Tuning an antibody Fv against a Bacillota acylphosphatase

The surface we are covering belongs to an acylphosphatase from Bacillota, and it takes in two helices, two loops and a little exposed strand. All structures and binding effects here are computed estimates that no experiment has checked.

The target sequence: MITLQLNVYGFVQGVGFRFFTQRLADSYGDLTGFVKNEMDGSVTIEVRGPKQSVMKFVEDVKRSPAPSGHVDRVSITEIVDEKSYNGFKVIGY

The starting Fv, numbered sequentially along each chain: VH: EVKLQESGGGLVQPGGSLKLSCATSGFDISEYFTYWVRQTPEKRLEWVAYISPGRGFTYYPDTVKGRFTISRDNAKNTLYLQMSRLKSEDTAMYYCARTSYDGGMAYWGQGTTVTVSS VL: DIVLTQSPSSLSASLGDTITITCHASQNDEIVLSWYQQKPGNIPKLLIYKTSSLHTGVPSRFSGSGSGTGFTLTISSLQPEDIATYYCQQVANEHLTFGGGTKLEIK

Predicted complex (target, then binder):
């Protein structure tokens, strides 16, 4: 089990990015966390699960889960503190 | 440089099957959303499938779900649409398309005609 | 599915006019629109993406705007080559939908 924070930059707000990210995360069956918009136009994702699932999810995010979106860059930080999440949630509707 | 070309259209009876191909060049098909869109004789545009980059999640409207299957062969850089249990309402010009860097379907093929009639 | 309702279904205008085509979405789900032009006998061509951004090579007399459920395509200084059918399109949820089209004629 690992937990990553992803800071996602590009055209990632106003394109359903959070919705498609949630669907992507849910398709794995073993991922929890959240996705939220940031005031600078970026998106933050925290994702927790088995390492293989999390790393595949990260690669999918880099390709943009949203058809109308585009990802220019993803910054990845491991969260070493123990966190738990209730499912995978969209924050800030 | 970015090029898409559909093939495999034709005349088919109701209940029949047909497989469309979209040969692509100038880009890696696994890195972009790609689409099948049809235009009916009444000139309406209708989305019939798209496939995501990477893992290749597939999406369909209810009108074709369970009858149509989008797929791709990354090694051949080719997109496919397998159509089954065809109905007269499926008669259309079928286009394949790809998003631009900026979003939207900026690249379209010339289309292949599917006619479903008895 | 998010239903896109275009208005009007057809219109006739004079060269040099400014016209507006509307696209109404049945839900407010963080929608951005694309707009497409299809000239007679041709394939569809992307005009506008992200609601208001012009695709490369599109003249600046085309503009898009809107948010929520109401969106517009505006064509100013109407030219003969603008004879076409115009379609809006969205994919905010898994299902991609097009508007019914607006046929533009120039009298």
């Amino acid at each position: 089990m690992i937990t990553l924070q992803l800071n996602v930059y590009g055209f990632v707000q106003g394109v359903g990015f959070r919705f498609f990210t949630q669907r992507l995360a849910d398709s794995y069956g073993d991922l929890t966390g959240f996705v939220k918009n940031e005031m600078d136009g970026s998106v933050t994702i925290e994702v927790r699960g088995p390492k293989q699932s999390v790393m595949k999810f990260v690669e999918d995010v880099k390709r943009s889960p949203a058809p109308s979106g585009h990802v220019d860059r993803v910054s990845i930080t491991e969260i070493v503190d123990e966190k738990s999440y209730n499912g995978f949630k969209v924050i800030g509707y | 440089e970015v090029k898409l070309q559909e093939s495999g259209g034709g005349l088919v009876q109701p209940g029949g099957s047909l497989k469309l191909s979209c040969a692509t060049s100038g880009f890696d098909i696994s890195e972009y959303f790609t689409y099948w869109v049809r235009q009916t004789p009444e000139k309406r545009l209708e989305w019939v499938a798209y496939i995501s980059p990477g893992r290749g999640f597939t999406y369909y409207p209810d009108t074709v779900k369970g009858r149509f299957t989008i797929s791709r062969d990354n090694a051949k850089n080719t997109l496919y649409l397998q159509m089954s249990r065809l109905k007269s309402e499926d008669t259309a010009m079928y286009y394949c398309a790809r998003t631009s860097y900026d979003g939207g379907m900026a690249y379209w093929g010339q289309g292949t005609t599917v006619t479903v009639s008895s | 599915d998010i239903v896109l309702t275009q208005s009007p279904s057809s219109l006739s205008a004079s060269l040099g006019d400014t016209i507006t085509i509307t696209c109404h979405a049945s839900q407010n789900d963080e929608i951005v629109l694309s707009w497409y032009q299809q000239k007679p006998g041709n394939i569809p061509k992307l005009l506008i993406y992200k609601t208001s951004s012009l695709h490369t090579g599109v003249p600046s007399r085309f503009s898009g705007s809107g948010s929520g459920t109401g969106f517009t395509l505006t064509i100013s200084s109407l030219q003969p080559e603008d004879i076409a059918t115009y379609y809006c399109q969205q994919v905010a949820n898994e299902h991609l939908t097009f508007g019914g089209g607006t046929k533009l004629e120039i009298k």

On the target, one helix runs through Phe19, Arg23, Leu24 and Tyr28, and the other carries Asp60 and Arg63. A loop through Pro65, Ala66 and Pro67 leads to His70 on a strand, while Gly14 to Gly16 lie in another loop. Each mutant is built on, and compared with, the current lead.

We begin with heavy-chain F33G/light-chain E30R. Phe33, in CDR-H1, rests on target Pro65, Ala66 and Pro67, while Glu30, in CDR-L1, pairs with target Arg18. The mutant is predicted to weaken binding and cannot be placed reliably. Losing the ring or reversing the charge could each be responsible.

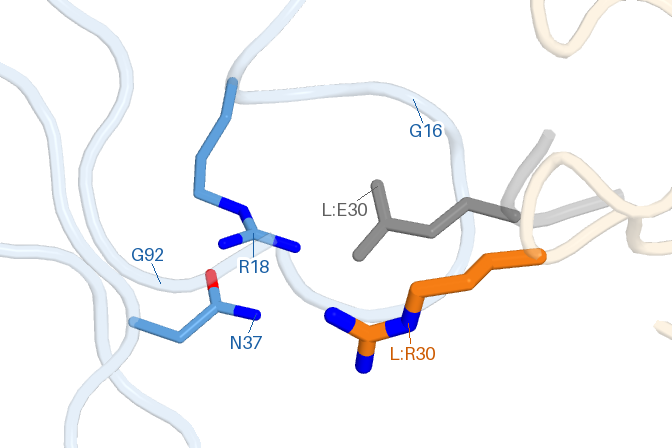
Light-chain E30R, overlaid on the earlier pose near target Gly16 and Arg18, with the old side chain gray, the new one orange and target residues blue. Only one of the repeated predictions is pictured each time, with dashes for its possible hydrogen bonds; the description keeps to bonds found in a majority of the models.

Heavy-chain Y50V replaces a CDR-H2 tyrosine lying against target Pro67. This is expected to hurt, and the binding geometry becomes uncertain. Aromatic rings stack well on proline, and valine is probably too short to substitute.

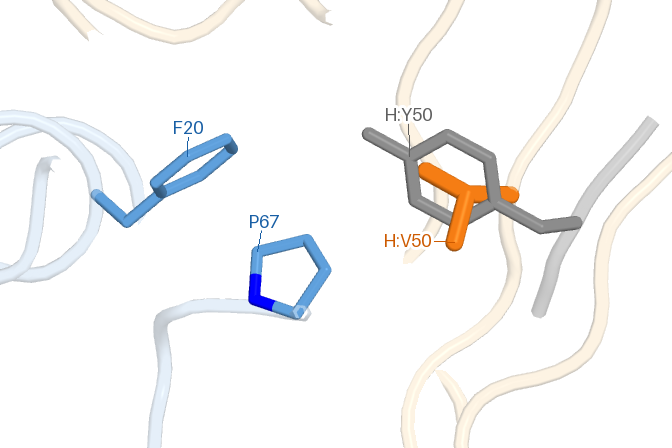
Heavy-chain Y50V with target Phe20 and Pro67.

In CDR-H3, heavy-chain G103D alters a glycine that just grazes target Ser68. The mutant is inferior by the score, with no dependable pose. A carboxylate may be costly to shield from water here.

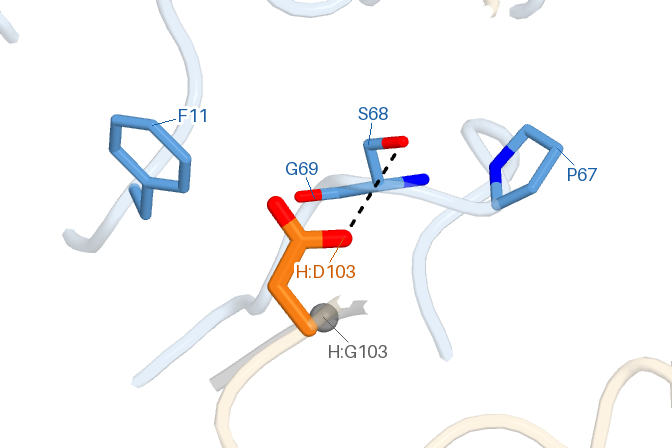
Heavy-chain G103D with target Phe11, Pro67 and Ser68.

Nearby, heavy-chain Y101P removes a tyrosine that both leans on and hydrogen-bonds to target His70. Predicted binding is about the same. Proline hydrogen-bonds to His70 through its backbone, which suggests the ring is dispensable.

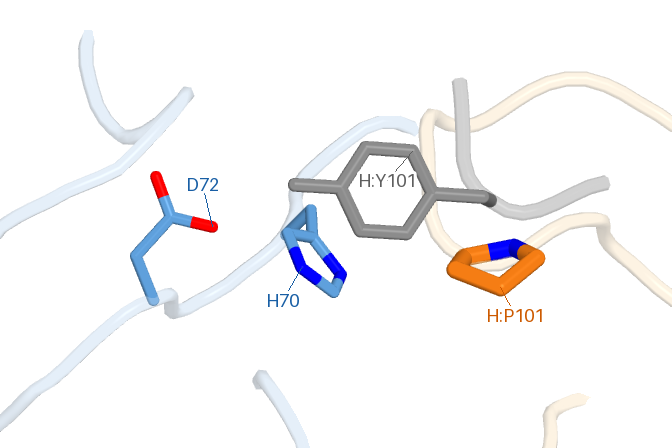
Heavy-chain Y101P with target His70 and Asp72.

Heavy-chain G103K returns to the glycine beside target Ser68. It is predicted to diminish binding, and no convincing complex emerges. With both charges disfavored, the trouble could be charge itself or simply added bulk.

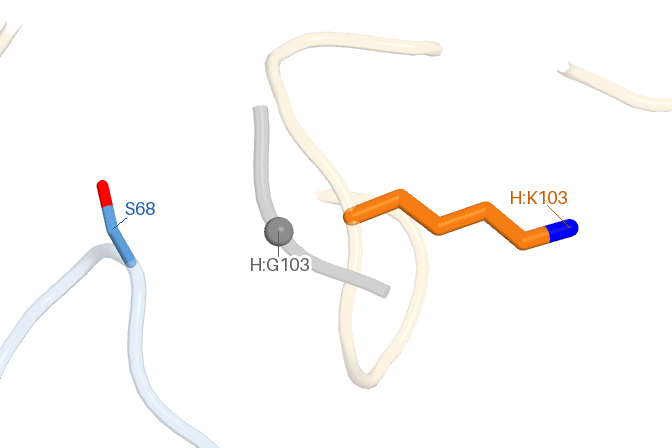
Heavy-chain G103K with target Ser68.

Next door, heavy-chain D102G takes away an aspartate in marginal contact with target Ser68. This mutant is superior by the score and becomes the current lead. Glycine only brushes target Phe11, Ser68 and His70, so the benefit may come from shedding an unpartnered charge or relaxing the loop.

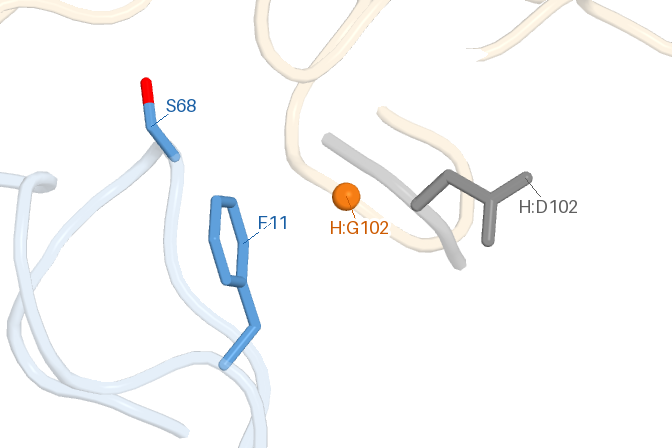
Heavy-chain D102G with target Phe11 and Ser68.

Light-chain I31R changes a CDR-L1 isoleucine that scarcely reaches target Gly14. It is predicted to boost binding, and we keep it. Arginine lies along target Val15 and Gly16, light-chain Val32 gains a backbone-to-backbone hydrogen bond with Gly14, and light-chain Val91 meets target Phe20. A longer side chain seems to seat this loop better, even though light-chain Glu30 loses its salt bridge to target Arg18.

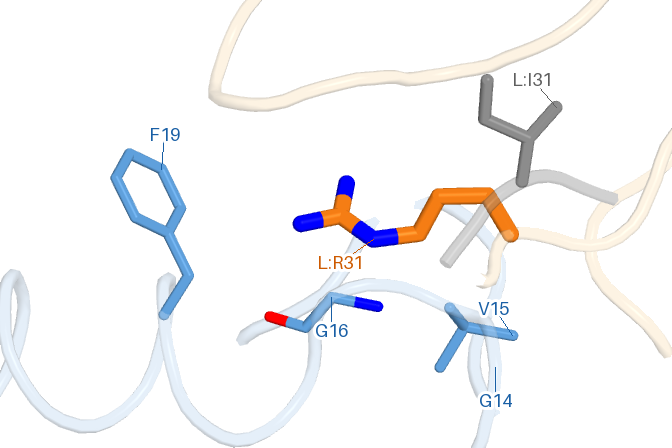
Light-chain I31R with target Gly14, Val15, Gly16 and Phe19.

Now consider heavy-chain E31Q/F33D. Glu31 forms a salt bridge with target Arg63, and Phe33 covers the target's proline loop. The pair is predicted to weaken binding severely, leaving no credible pose. It removes an ion pair and puts charge against a nonpolar surface, and we cannot separate those costs.

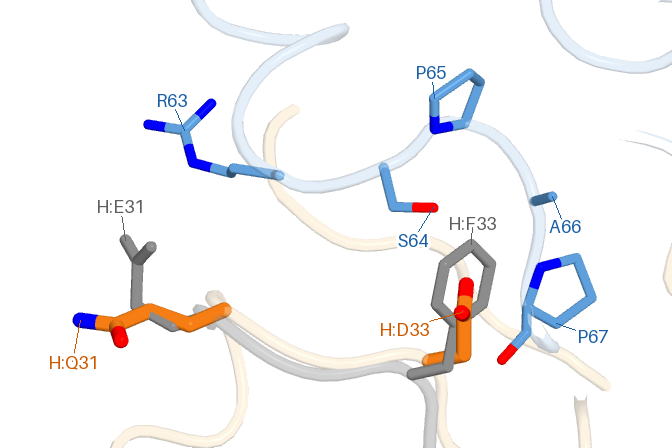
Heavy-chain E31Q/F33D, overlaid on the earlier pose, with target Arg63 through Pro67.

Heavy-chain G54D adds a side chain in CDR-H2, where glycine lightly touches target Arg63. We expect it to hurt binding, based on the model. Aspartate sits against target Leu24 and Asp60, and heavy-chain Arg55 loses contact with Asp60. Repulsion between the two acids is a likely cause.

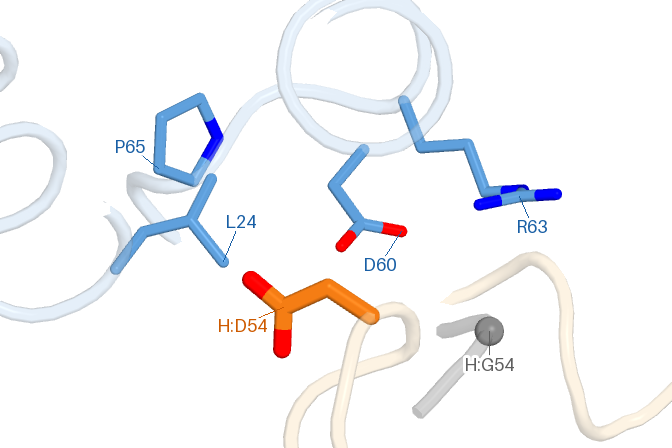
Heavy-chain G54D with target Leu24, Asp60 and Arg63.

With heavy-chain G103F we revisit the glycine that now skims target Pro67 and Ser68. The score is essentially unchanged, so the current lead stands. Phenylalanine reaches target His70 and heavy-chain Tyr101 gains a backbone hydrogen bond there, but light-chain contacts with target Gly14 and Phe20 disappear. Since a large ring fits, charge looks the likelier problem with aspartate and lysine, although those were tried on an earlier lead.

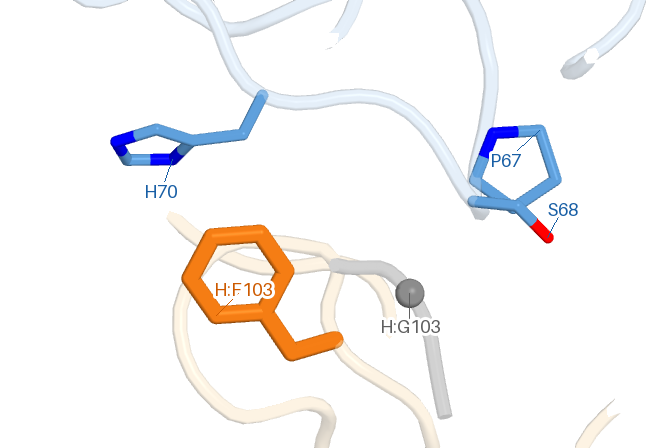
Heavy-chain G103F with target Pro67, Ser68 and His70.

Heavy-chain F33E/T99I changes the ring on the proline loop together with a CDR-H3 threonine at the fringe of target Pro67. The mutant is far inferior by the score, and its position on the target is unresolved. Glutamate probably suits the prolines poorly, though isoleucine may also crowd the site.

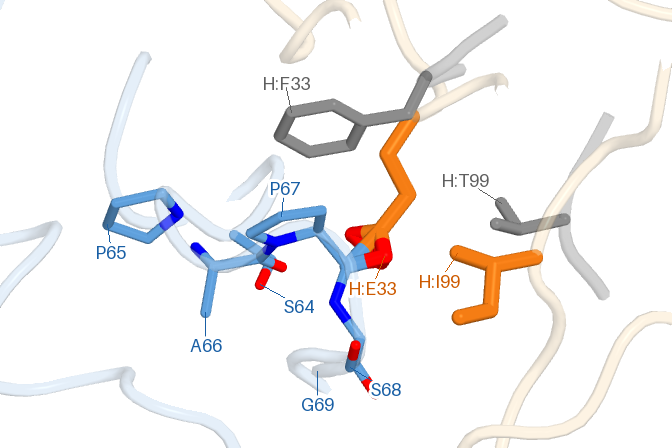
Heavy-chain F33E/T99I with target Ser64 through Gly69.

Heavy-chain F33T/light-chain R31V replaces that same ring and the arginine on target Val15 and Gly16. A large loss of binding is predicted, without a trustworthy pose. Both shorter side chains presumably give up contact. Every mutant lacking Phe33 has fared poorly, but each carries a second substitution, so its importance remains an inference.

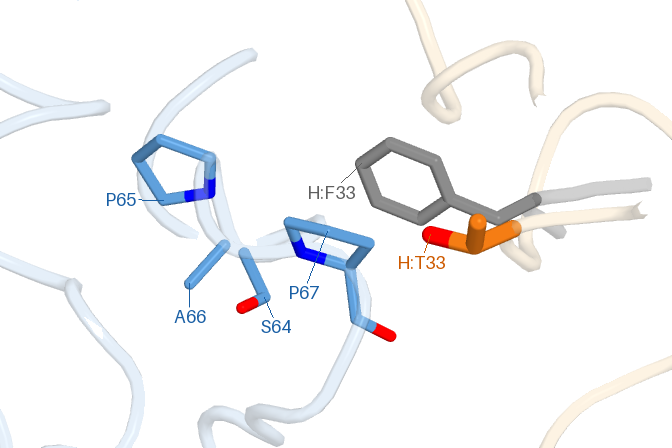
Heavy-chain F33T with target Ser64, Pro65, Ala66 and Pro67.

In heavy-chain P53Y, the outgoing CDR-H2 proline nestles against target Arg63. The substitution is expected to hurt badly, and modeling settles on no clear arrangement. Tyrosine may be too large, or the loop may need proline's rigidity.

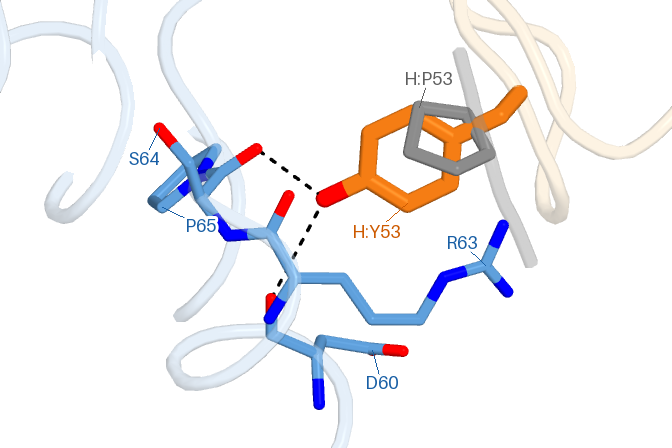
Heavy-chain P53Y with target Asp60, Arg63 and Pro65.

Heavy-chain G54R/T99S alters two residues with only faint contacts, to target Arg63 and Pro67 respectively. Together they are predicted to strengthen binding, and both go forward. Arg54 lies across target Glu59, Asp60 and Arg63, forming a salt bridge with Asp60, while Ser99 makes no lasting contact. Heavy-chain Glu31, Arg55 and Tyr59 gain hydrogen bonds, although light-chain Arg31 leaves target Val15 and Gly16. Charge matching would fit the opposite result with aspartate at 54, but serine's share is unknown.

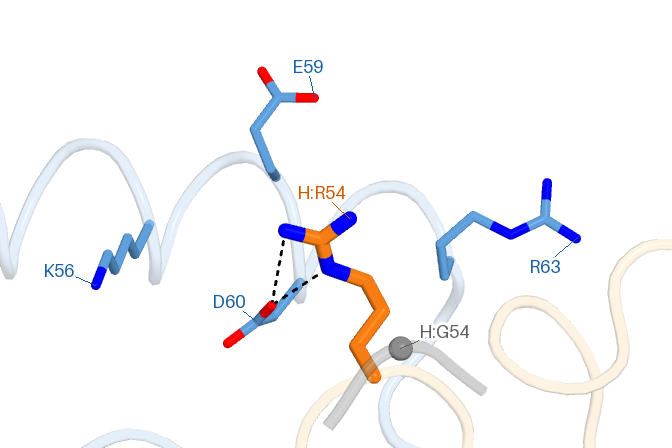
Heavy-chain G54R with target Glu59, Asp60 and Arg63.

Heavy-chain F57L trims a CDR-H2 ring that spans target Arg23, Leu24 and Ser27. The change is expected to help and joins the current lead. Leucine keeps the Arg23 and Leu24 contacts, heavy-chain Thr58 gains a backbone hydrogen bond to Arg23, and light-chain Val91 touches target Pro67. The smaller hydrophobe may let the loop settle against the helix, outweighing some lost hydrogen bonds and the approach of heavy-chain Arg54 to the like-charged target Arg63.

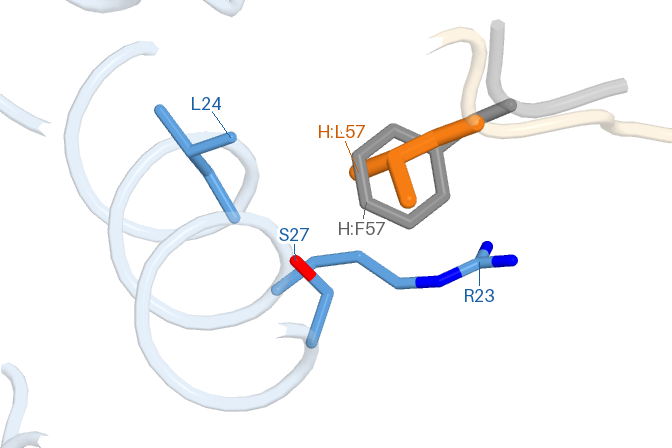
Heavy-chain F57L with target Arg23, Leu24 and Ser27.

Heavy-chain R55G removes an arginine that lies on target Leu24 and Tyr28 and hydrogen-bonds to Ser27. Predicted binding diminishes. Glycine makes no persistent contact, and heavy-chain Thr58 and Tyr59 lose interactions with target Arg23. Arginine's long stem and polar tip probably anchor CDR-H2 on this helix.

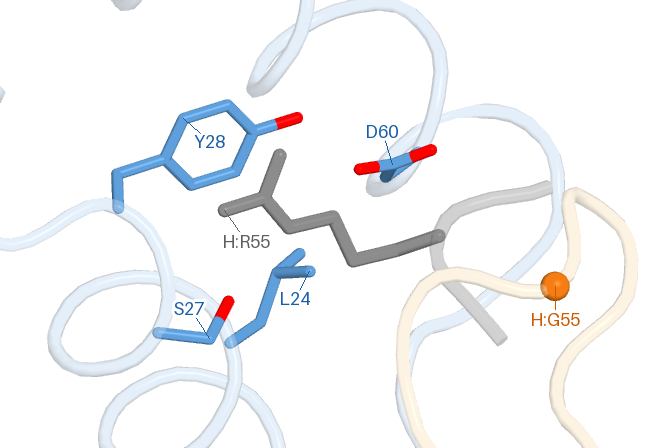
Heavy-chain R55G with target Leu24, Ser27, Tyr28 and Asp60.

The best design therefore carries heavy-chain G54R/F57L/T99S/D102G and light-chain I31R. It is far superior to the start by the score, and its interface is modeled with confidence.

Its sequence: VH: EVKLQESGGGLVQPGGSLKLSCATSGFDISEYFTYWVRQTPEKRLEWVAYISPRRGLTYYPDTVKGRFTISRDNAKNTLYLQMSRLKSEDTAMYYCARSSYGGGMAYWGQGTTVTVSS VL: DIVLTQSPSSLSASLGDTITITCHASQNDERVLSWYQQKPGNIPKLLIYKTSSLHTGVPSRFSGSGSGTGFTLTISSLQPEDIATYYCQQVANEHLTFGGGTKLEIK

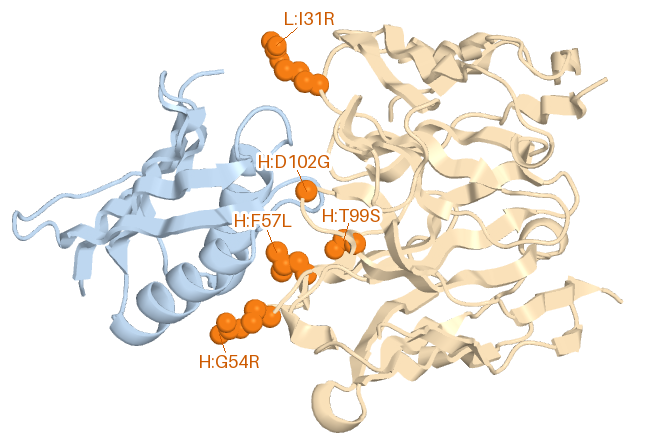
The whole final complex, with the target pale blue, the binder pale orange and side chains that differ from the start as orange spheres.

So what does this target want? The predictions favor aromatic rings against its Pro65 to Pro67 loop, supplied by heavy-chain Tyr50 and, on less direct evidence, Phe33. Along the helix bearing target Arg23 to Tyr28, they favor a compact hydrophobe at heavy-chain 57 and arginine at 55. Target Arg63 is met by heavy-chain Pro53 and Glu31, and its acidic neighbors appear to welcome arginine at heavy-chain 54, although that salt bridge is absent from the final model.

Light-chain Glu94 pairs with target Arg23 throughout the story's start and finish, though it is never varied. Arginine is favored at light-chain 31, even though its direct contacts do not persist. Near target Ser68 and His70, glycine is preferred to aspartate at heavy-chain 102, while 101 tolerates proline and 103 tolerates phenylalanine. The predictions argue against charge at heavy-chain 103, an acid at 54, a bulky ring at 53, and stripping the side chains that cover the target's prolines and helix.